The target is a DUF5675 domain-containing protein from Prevotellaceae.

Target sequence: MNIVIFRRRFTPWSVDGTLVINGVFFSGTVEHPKKYMAAGRYKVAPVPIRFQKKIEVEIKETEEEKEKNKEKGKKEEKKFKIEIVEEVRTMPAILQEKGRVSKTPVLRKPYIMPGFGPLALKYGSIVMGKSLKTGLVAYNEEKFQEFCDMISDALQEKEQVTLVIKDWGKDEIPKEYMIVLPNNNLNHTVQ

Starting minibinder, 64 residues: QEMSLEEAYEFALRILREAKKQGFSPVEIENMADDLLSFLKEVMPYYGDEELRELIEELKREFR

Folding the sequences together gives this model.
């Protein structure tokens, strides 16, 4: 399975590209304008990634606090606090060609993900989705799951999953890969 | 070229509107707005953190 990302546009707030699988268009991409990884050859594998997420949690009164407030005739309002929780999700991680695939959850590894744009991107991660505008893609969990399933199928058949990242102006980009499907022919313009 | 505050507002607004259109919850949208603030601080170091925070707080009010 051969994945190619053609970086076709560099702006102050985004790096926009086209993701191609085995020579066939699959998705648009967005990367962070300052934290994107070097162009080159990589491998892709499913890796458990640790995520930190903020949630609101209601602060419950103790029985002692409830009795104390009743004695005072005090009306208590609901109180909330912000907690940080950890989640583990298996993601298509981007590895050096000779890198090991970790089976234990990791915190700091680039991966390909669904999303809207370059926000919250860390460690050279890449958002995939239908390109809408500069720096913006449509969130598509189903297309992302299809991508993950293709990787899993290839690895089950003992195929390598390779990623090649190419930059505009350094690497030759075929004109057909400048197209972002569907409904956005403005990305066909030659730069 | 530097992104203006107006361009930053429009960029952030488009992201949050697309999220709302796709059925993201108010909590998820607010978390995305916080992520947008962190992102804007990274790419717009020539504006003060309070200016960018005020911009994002104004944006959050449109989604409450």
């Amino acid at each position: 399975m051969n994945i190619v990302i053609f970086r076709r546009r560099f702006t102050p707030w985004s790096v926009d590209g086209t993701l191609v699988i085995n020579g066939v268009f699959f998705s648009g991409t967005v990367e962070h304008p300052k934290k994107y990884m070097a162009a080159g050859r990589y491998k892709v594998a499913p890796v458990p990634i640790r995520f930190q997420k903020k949630i609101e949690v209601e602060i419950k009164e103790t029985e002692e606090e409830k009795e104390k407030n009743k004695e005072k005739g005090k009306k208590e309002e609901k109180k909330f606090k912000i907690e940080i929780v950890e989640e583990v999700r298996t993601m298509p991680a981007i590895l050096q060609e000779k890198g090991r695939v970790s089976k234990t959850p990791v915190l700091r590894k680039p991966y390909i993900m669904p999303g809207f744009g370059p926000l919250a991107l860390k460690y050279g991660s890449i958002v995939m989705g239908k390109s809408l505008k500069t720096g913006l893609v449509a969130y598509n969990e189903e297309k992302f799951q299809e991508f993950c399933d293709m990787i899993s199928d290839a690895l089950q058949e003992k195929e390598q999953v390779t990623l090649v990242i190419k930059d505009w102006g350094k690497d030759e980009i075929p004109k057909e890969y400048m197209i972002v499907l569907p409904n956005n022919n403005l990305n066909h313009t030659v730069q | 070229q530097e992104m203006s505050l107006e361009e930053a507002y429009e960029f952030a607004l488009r992201i949050l509107r697309e999220a709302k259109k796709q059925g993201f919850s108010p909590v998820e949208i607010e978390n995305m707005a916080d992520d947008l603030l962190s992102f804007l601080k990274e790419v717009m170091p020539y504006y003060g953190d309070e200016e960018l925070r005020e911009l994002i707080e104004e944006l959050k009010r449109e989604f409450r």

All structures here are computer models, so every effect on binding is a prediction rather than a measurement.

Round 1 gives the binder tyrosine in place of Arg14, arginine in place of Phe39, glutamine in place of Glu42 and isoleucine in place of Val43. It scores far below the starting design, which remains the reference, the best design so far. In that reference, binder Phe39 nestles among target Trp13, His32, Pro33, Pro118 and Leu119, while binder Glu42 forms a salt bridge with target Lys35. Putting a charge into that largely nonpolar patch and removing the bridge could both hurt, but the variant cannot be placed reliably, so its contacts are unknown.

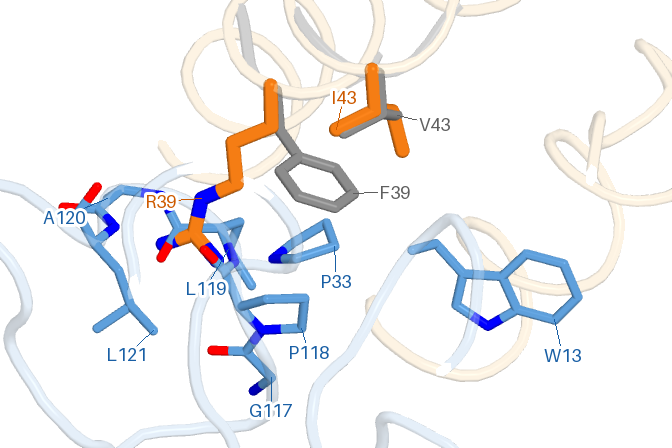
Binder Arg39 and Ile43, overlaid on the earlier pose near target Trp13, Pro33 and Leu119, with old side chains gray, new ones orange and target residues blue. Each close-up shows one of several predicted models, with close polar atoms joined by dashes; the discussion ignores those that don't recur across predictions.

Round 2 puts leucine in place of binder Phe24 and scores about level with the reference, which stays. From its loop, the phenylalanine reaches target Phe116 and Tyr139, whereas leucine keeps only Phe116. An aromatic ring appears dispensable here.

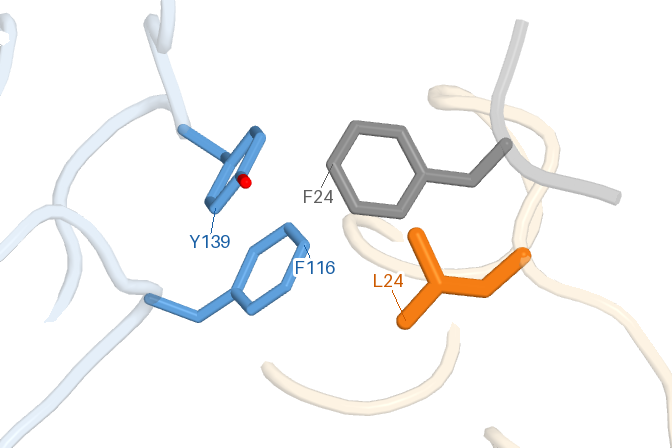
Leucine in place of binder Phe24, beside target Phe116 and Tyr139.

Round 3 combines histidine in place of Phe24, glutamate in place of Asp35, lysine in place of Phe39 and aspartate in place of Glu42. The binder takes a large predicted loss, and no dependable model of the complex emerges. Lysine is a natural suspect, since it brings a charge where the ring lay against target Trp13 and Leu119, though its effect cannot be separated from the others.

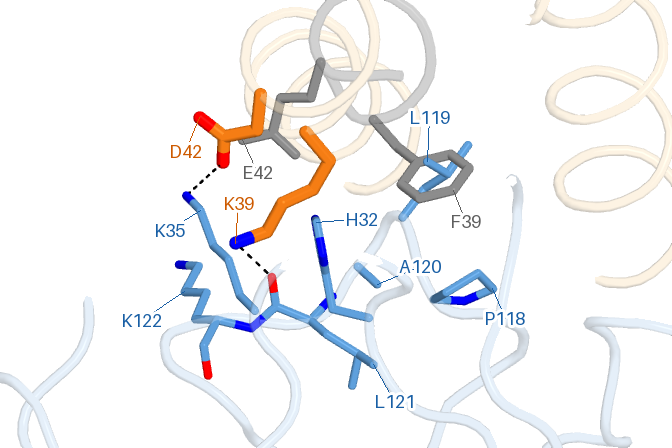
Binder Lys39 and Asp42, with target His32, Lys35, Pro118 and Leu119.

In round 4, the binder receives glutamate in place of Ile15, glutamine in place of Glu18, serine in place of Ala19 and aspartate in place of Asn31. It scores far below the reference. Ile15, on the binder's first helix, had rested against target Phe116, Leu119 and Leu136. These greasy side chains offer a carboxylate little in return for the water it must shed. That may explain the loss, but this variant's position on the target is also uncertain.

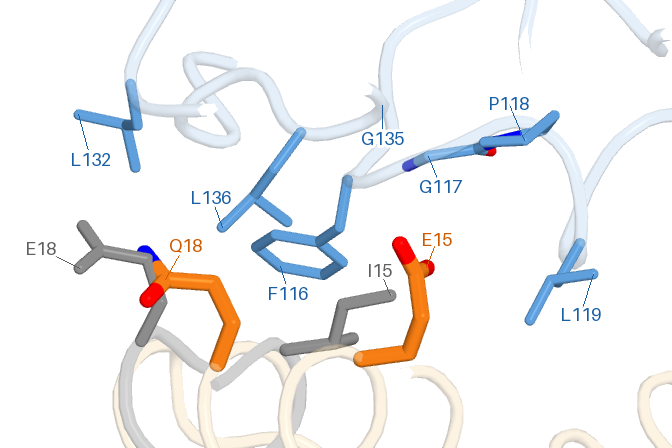
Binder Glu15 and Gln18, near target Phe116, Leu119 and Leu136.

Round 5 brings proline in place of Met3 and lysine in place of Phe24, both in binder loops, for a predicted gain. This design becomes the reference. Where methionine met only target Trp13, proline also meets target Pro12. Lysine retains the contact with target Phe116, plausibly through the hydrocarbon part of its side chain.

Elsewhere, binder Ala8 settles against target Trp13, and binder Arg14 trades a close approach to the like charge of target Lys133 for a hydrogen bond to the backbone of target Thr134. Any of these shifts could help, and neither substitution can claim the gain alone.

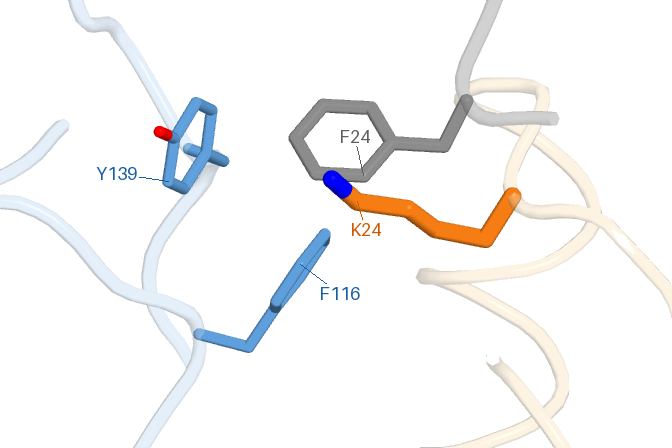
Lysine in place of binder Phe24, with target Phe116 and Tyr139.

Round 6, with methionine in place of binder Arg14, scores above the reference and is carried forward. Like arginine, methionine lies along target Lys133 and Leu136, but it gives up the hydrogen bond to target Thr134. A flexible, neutral side chain probably suits this spot on the first helix because it preserves the packing without holding a positive charge near a lysine.

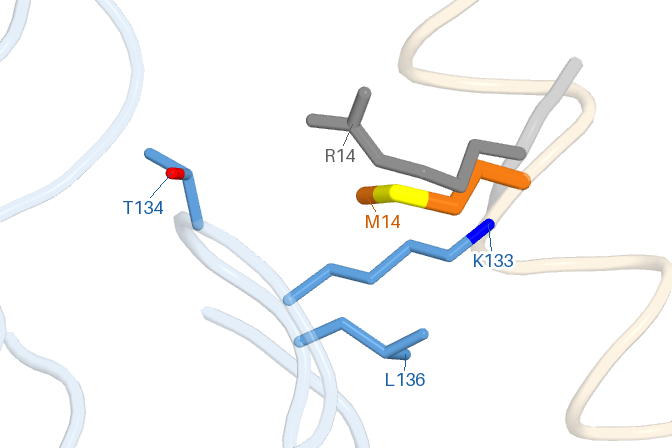
Methionine in place of binder Arg14, next to target Lys133, Thr134 and Leu136.

Round 7 tries valine in place of binder Phe39, and the predicted loss is large. The ring had extended from the second helix to target Trp13, His32, Pro33, Pro118 and Leu119, while valine only grazes Pro118. A new salt bridge between binder Asp34 and target Lys54 does not make up the difference. Being hydrophobic is apparently not enough at position 39, where reach and shape seem to matter too.

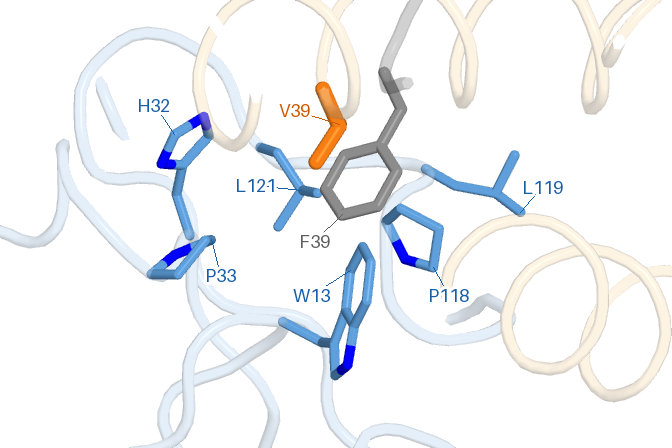
Valine in place of binder Phe39, among target Trp13, His32, Pro33, Pro118 and Leu119.

With methionine in place of Gln1 and isoleucine in place of Asp35, the round 8 binder scores far below the reference. Its first residue still only brushes target Pro12, and position 35 still sits against target Leu119 and Ala120, so the contacts do not explain the drop. Nonpolar neighbors evidently offer no guarantee that a greasier binder will fare better.

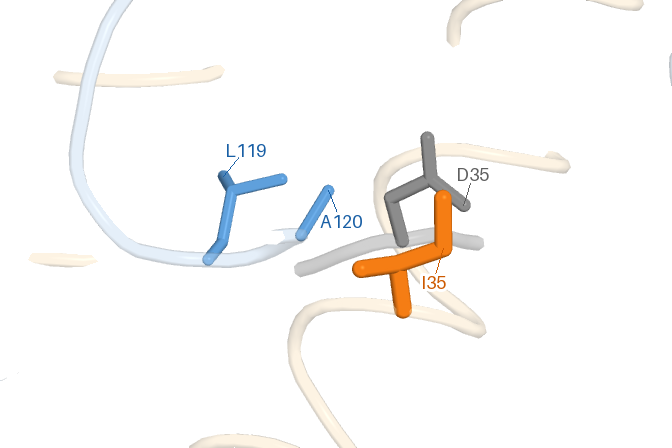
Isoleucine in place of binder Asp35, beside target Leu119 and Ala120.

Round 9 gives the binder tyrosine in place of each of Pro3, Val27 and Asp35, plus isoleucine in place of Lys24. The result is a large predicted loss. The tyrosines find the same target partners as before: Pro12 and Trp13 for position 3, Glu56 for position 27, and Leu119 and Ala120 for position 35. Isoleucine keeps target Phe116 but misses Tyr139, which the lysine reaches in the current reference. The added bulk buys no new partners, though why it costs so much is unclear.

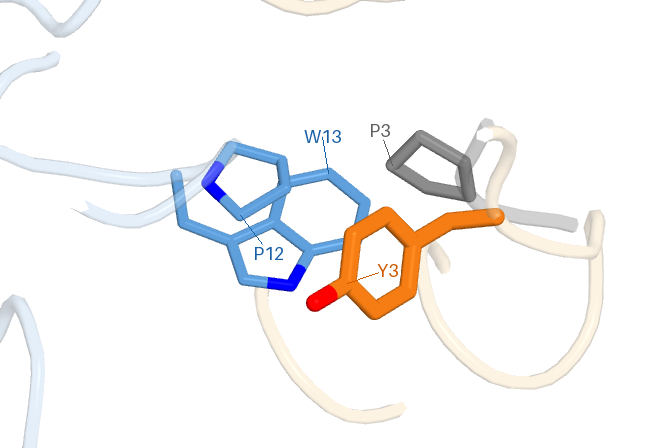
Tyrosine in place of binder Pro3, with target Pro12 and Trp13.

Round 10 introduces histidine in place of Gln1, valine in place of Pro3, and isoleucine in place of both Glu7 and Phe39. This binder scores far below the reference and has no trustworthy bound arrangement. As with valine in round 7, a branched aliphatic side chain may fail to span the patch between target Trp13 and Leu119, although the other substitutions could contribute.

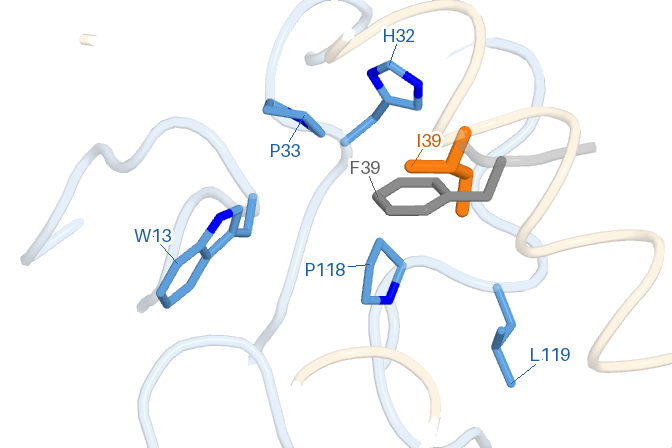
Isoleucine in place of binder Phe39, near target Trp13, His32, Pro33, Pro118 and Leu119.

Round 11 tests isoleucine in place of binder Glu7 by itself and yields a predicted loss. The glutamate, on the first helix, only skims target Trp13. Isoleucine presses against it and reaches target Asn185 and Thr189, while binder Glu10 gains a hydrogen bond to that same Asn185. The added contacts leave the loss unexplained, a reminder that touching more of the target need not improve a design.

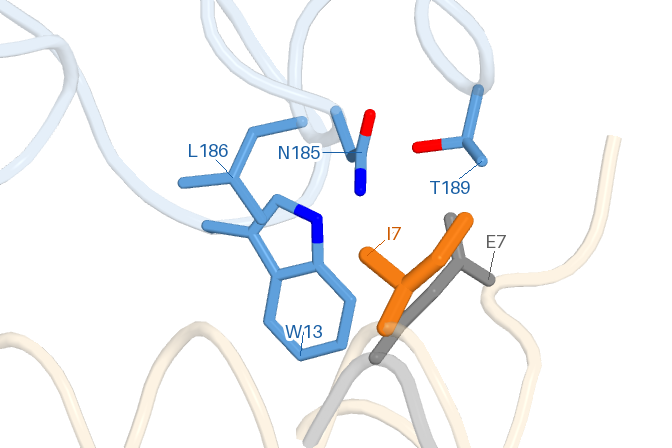
Isoleucine in place of binder Glu7, with target Trp13, Asn185, Leu186 and Thr189.

In round 12, phenylalanine in place of both Gln1 and Glu7, serine in place of Ala8 and tryptophan in place of Gln22 leave the binder scoring far below the reference. Both phenylalanines lean on target Trp13, but binder Ser8 hardly reaches it, and binder Val43 and Met44 lose their hold on it. The new tryptophan lies against target Phe116, Tyr139 and Asn140 without glutamine's hydrogen bond to the Tyr139 backbone. The rings may be displacing better interactions than they supply.

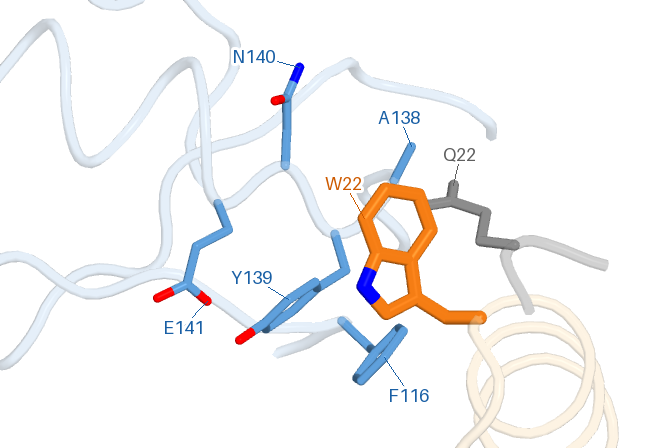
Tryptophan in place of binder Gln22, near target Phe116, Tyr139 and Asn140.

Round 13 uses methionine in place of Pro3, valine in place of Gln22, and tryptophan in place of both Ala19 and Asp34, at a large predicted loss. Binder position 3 lets go of target Pro12, and valine cannot reproduce the hydrogen bond to target Tyr139. Neither tryptophan finds a new partner. Binder Trp19 stays on target Phe116 while binder Lys24 leaves it, which might reflect crowding around that ring.

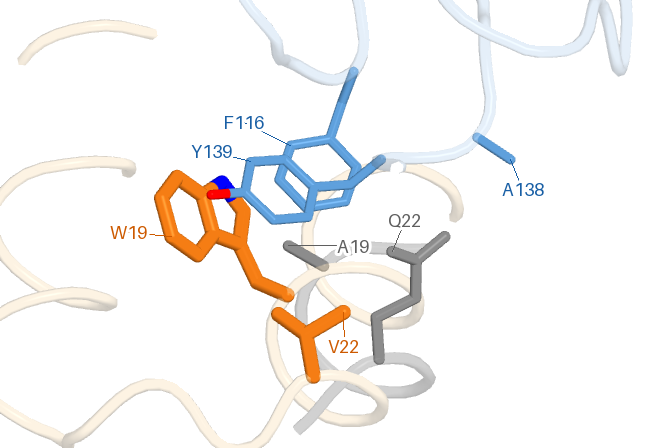
Binder Val22 and Trp19, with target Phe116, Ala138 and Tyr139.

Round 14 has phenylalanine in place of Glu7, arginine in place of Phe11, and tryptophan in place of both Ala19 and Gln22. The binder scores far below the reference. Its Phe11 had bridged target Trp13 and Pro118. Arginine keeps Trp13 and hydrogen bonds to the backbone of target Thr134, but loses Pro118 and brings its charge close to target Lys133. Repulsion may play a part, as may the missing hydrogen bond from binder position 22 to target Tyr139.

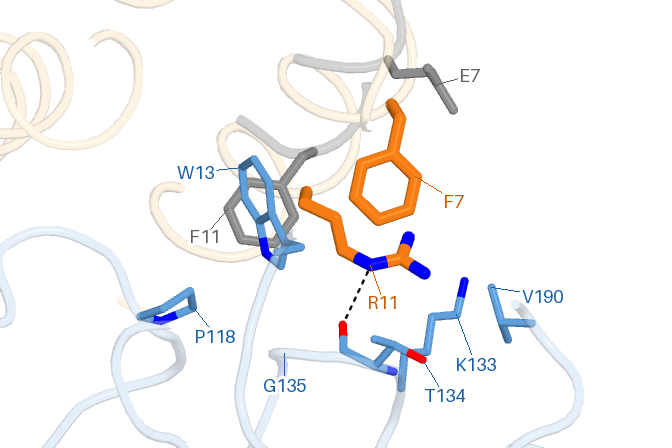
Binder Arg11 and Phe7, near target Trp13, Pro118, Lys133 and Thr134.

Threonine in place of binder Phe39 is the only substitution in round 15, and it brings a large predicted loss. The small polar side chain makes just glancing contact with target His32, Pro118, Leu119 and Ala120, and no longer reaches Trp13 or Pro33. Binder Asp35 also slips off target Leu119. Threonine and valine are similar in shape and fare similarly despite their different polarity, which points to the missing ring as the shared problem.

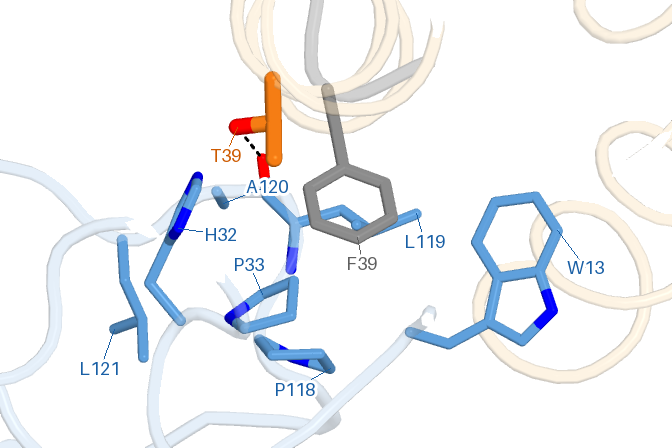
Threonine in place of binder Phe39, among target Trp13, His32, Pro33, Pro118 and Leu119.

Round 16 gives the binder glycine in place of Ala12, methionine in place of Ala19, aspartate in place of Glu42 and arginine in place of Glu58. It scores above the reference, and all four substitutions are kept. The shorter aspartate preserves the hydrogen bond to target His32 and the salt bridge to target Lys35, and now fits snugly against both. Methionine offers target Phe116 a longer nonpolar side chain than alanine did, though binder Met32 loses touch with that ring.

Binder positions 12 and 58 have no lasting contact with the target before or after. Elsewhere, binder Glu7 closes in on target Trp13, binder Phe11 reaches target Leu119, and binder Asp34 pairs with target Lys54. Which substitution drives the gain remains open.

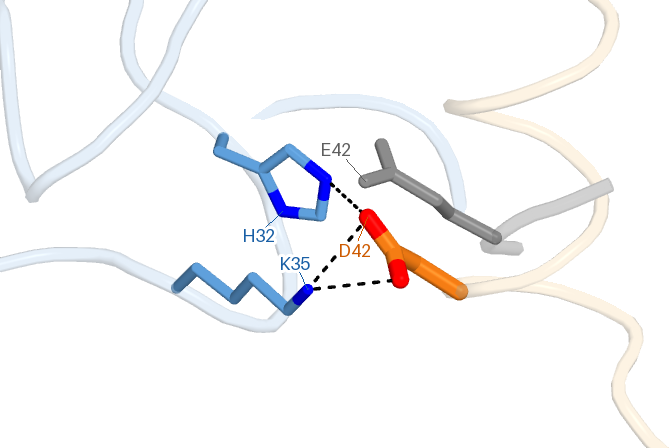
Aspartate in place of binder Glu42, beside target His32 and Lys35.

The round 16 design is the best overall, scoring far above the start with a confidently modeled interface. It carries Pro3 and Lys24 from round 5, Met14 from round 6, and Gly12, Met19, Asp42 and Arg58 from round 16.

Final binder sequence: QEPSLEEAYEFGLMILREMKKQGKSPVEIENMADDLLSFLKDVMPYYGDEELRELIERLKREFR

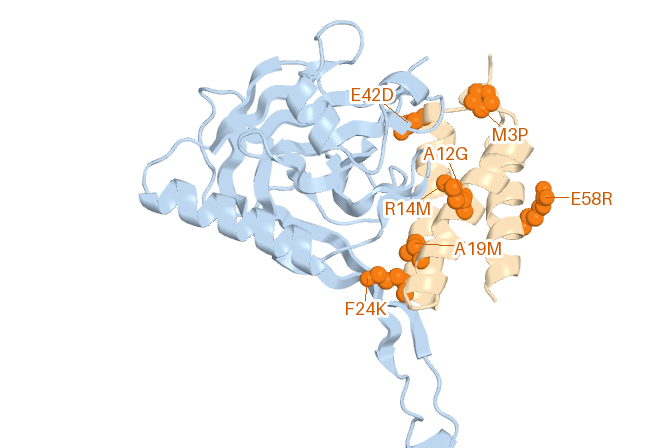
The final complex, with the target pale blue, the binder pale orange and side chains that differ from the start as orange spheres.

For this target, the predictions favor a binder whose first two helices cover the nonpolar surface formed by target Trp13, Phe116, Pro118, Leu119 and Leu136. The clearest preference is for phenylalanine at binder position 39. Binder Phe11, Ile15, Met19, Met32 and Leu36 extend that hydrophobic face, and Pro3 sits over target Pro12 and Trp13, though none of these is tested alone. At binder position 14, beside target Lys133, neutral methionine is preferred to arginine, while position 24 can do without a ring.

Around that core, the favored designs keep specific polar partners: an acidic residue at binder position 42 for target His32 and Lys35, and glutamine at position 22 for the backbone of target Tyr139. The predictions argue against small branched residues at binder position 39 and isoleucine at position 7. More tentatively, since the evidence comes from combined substitutions, they also discourage charges at binder positions 11, 15 and 39, hydrophobic replacements for Gln22 or Asp35, and bulky aromatics added around the edge of the interface.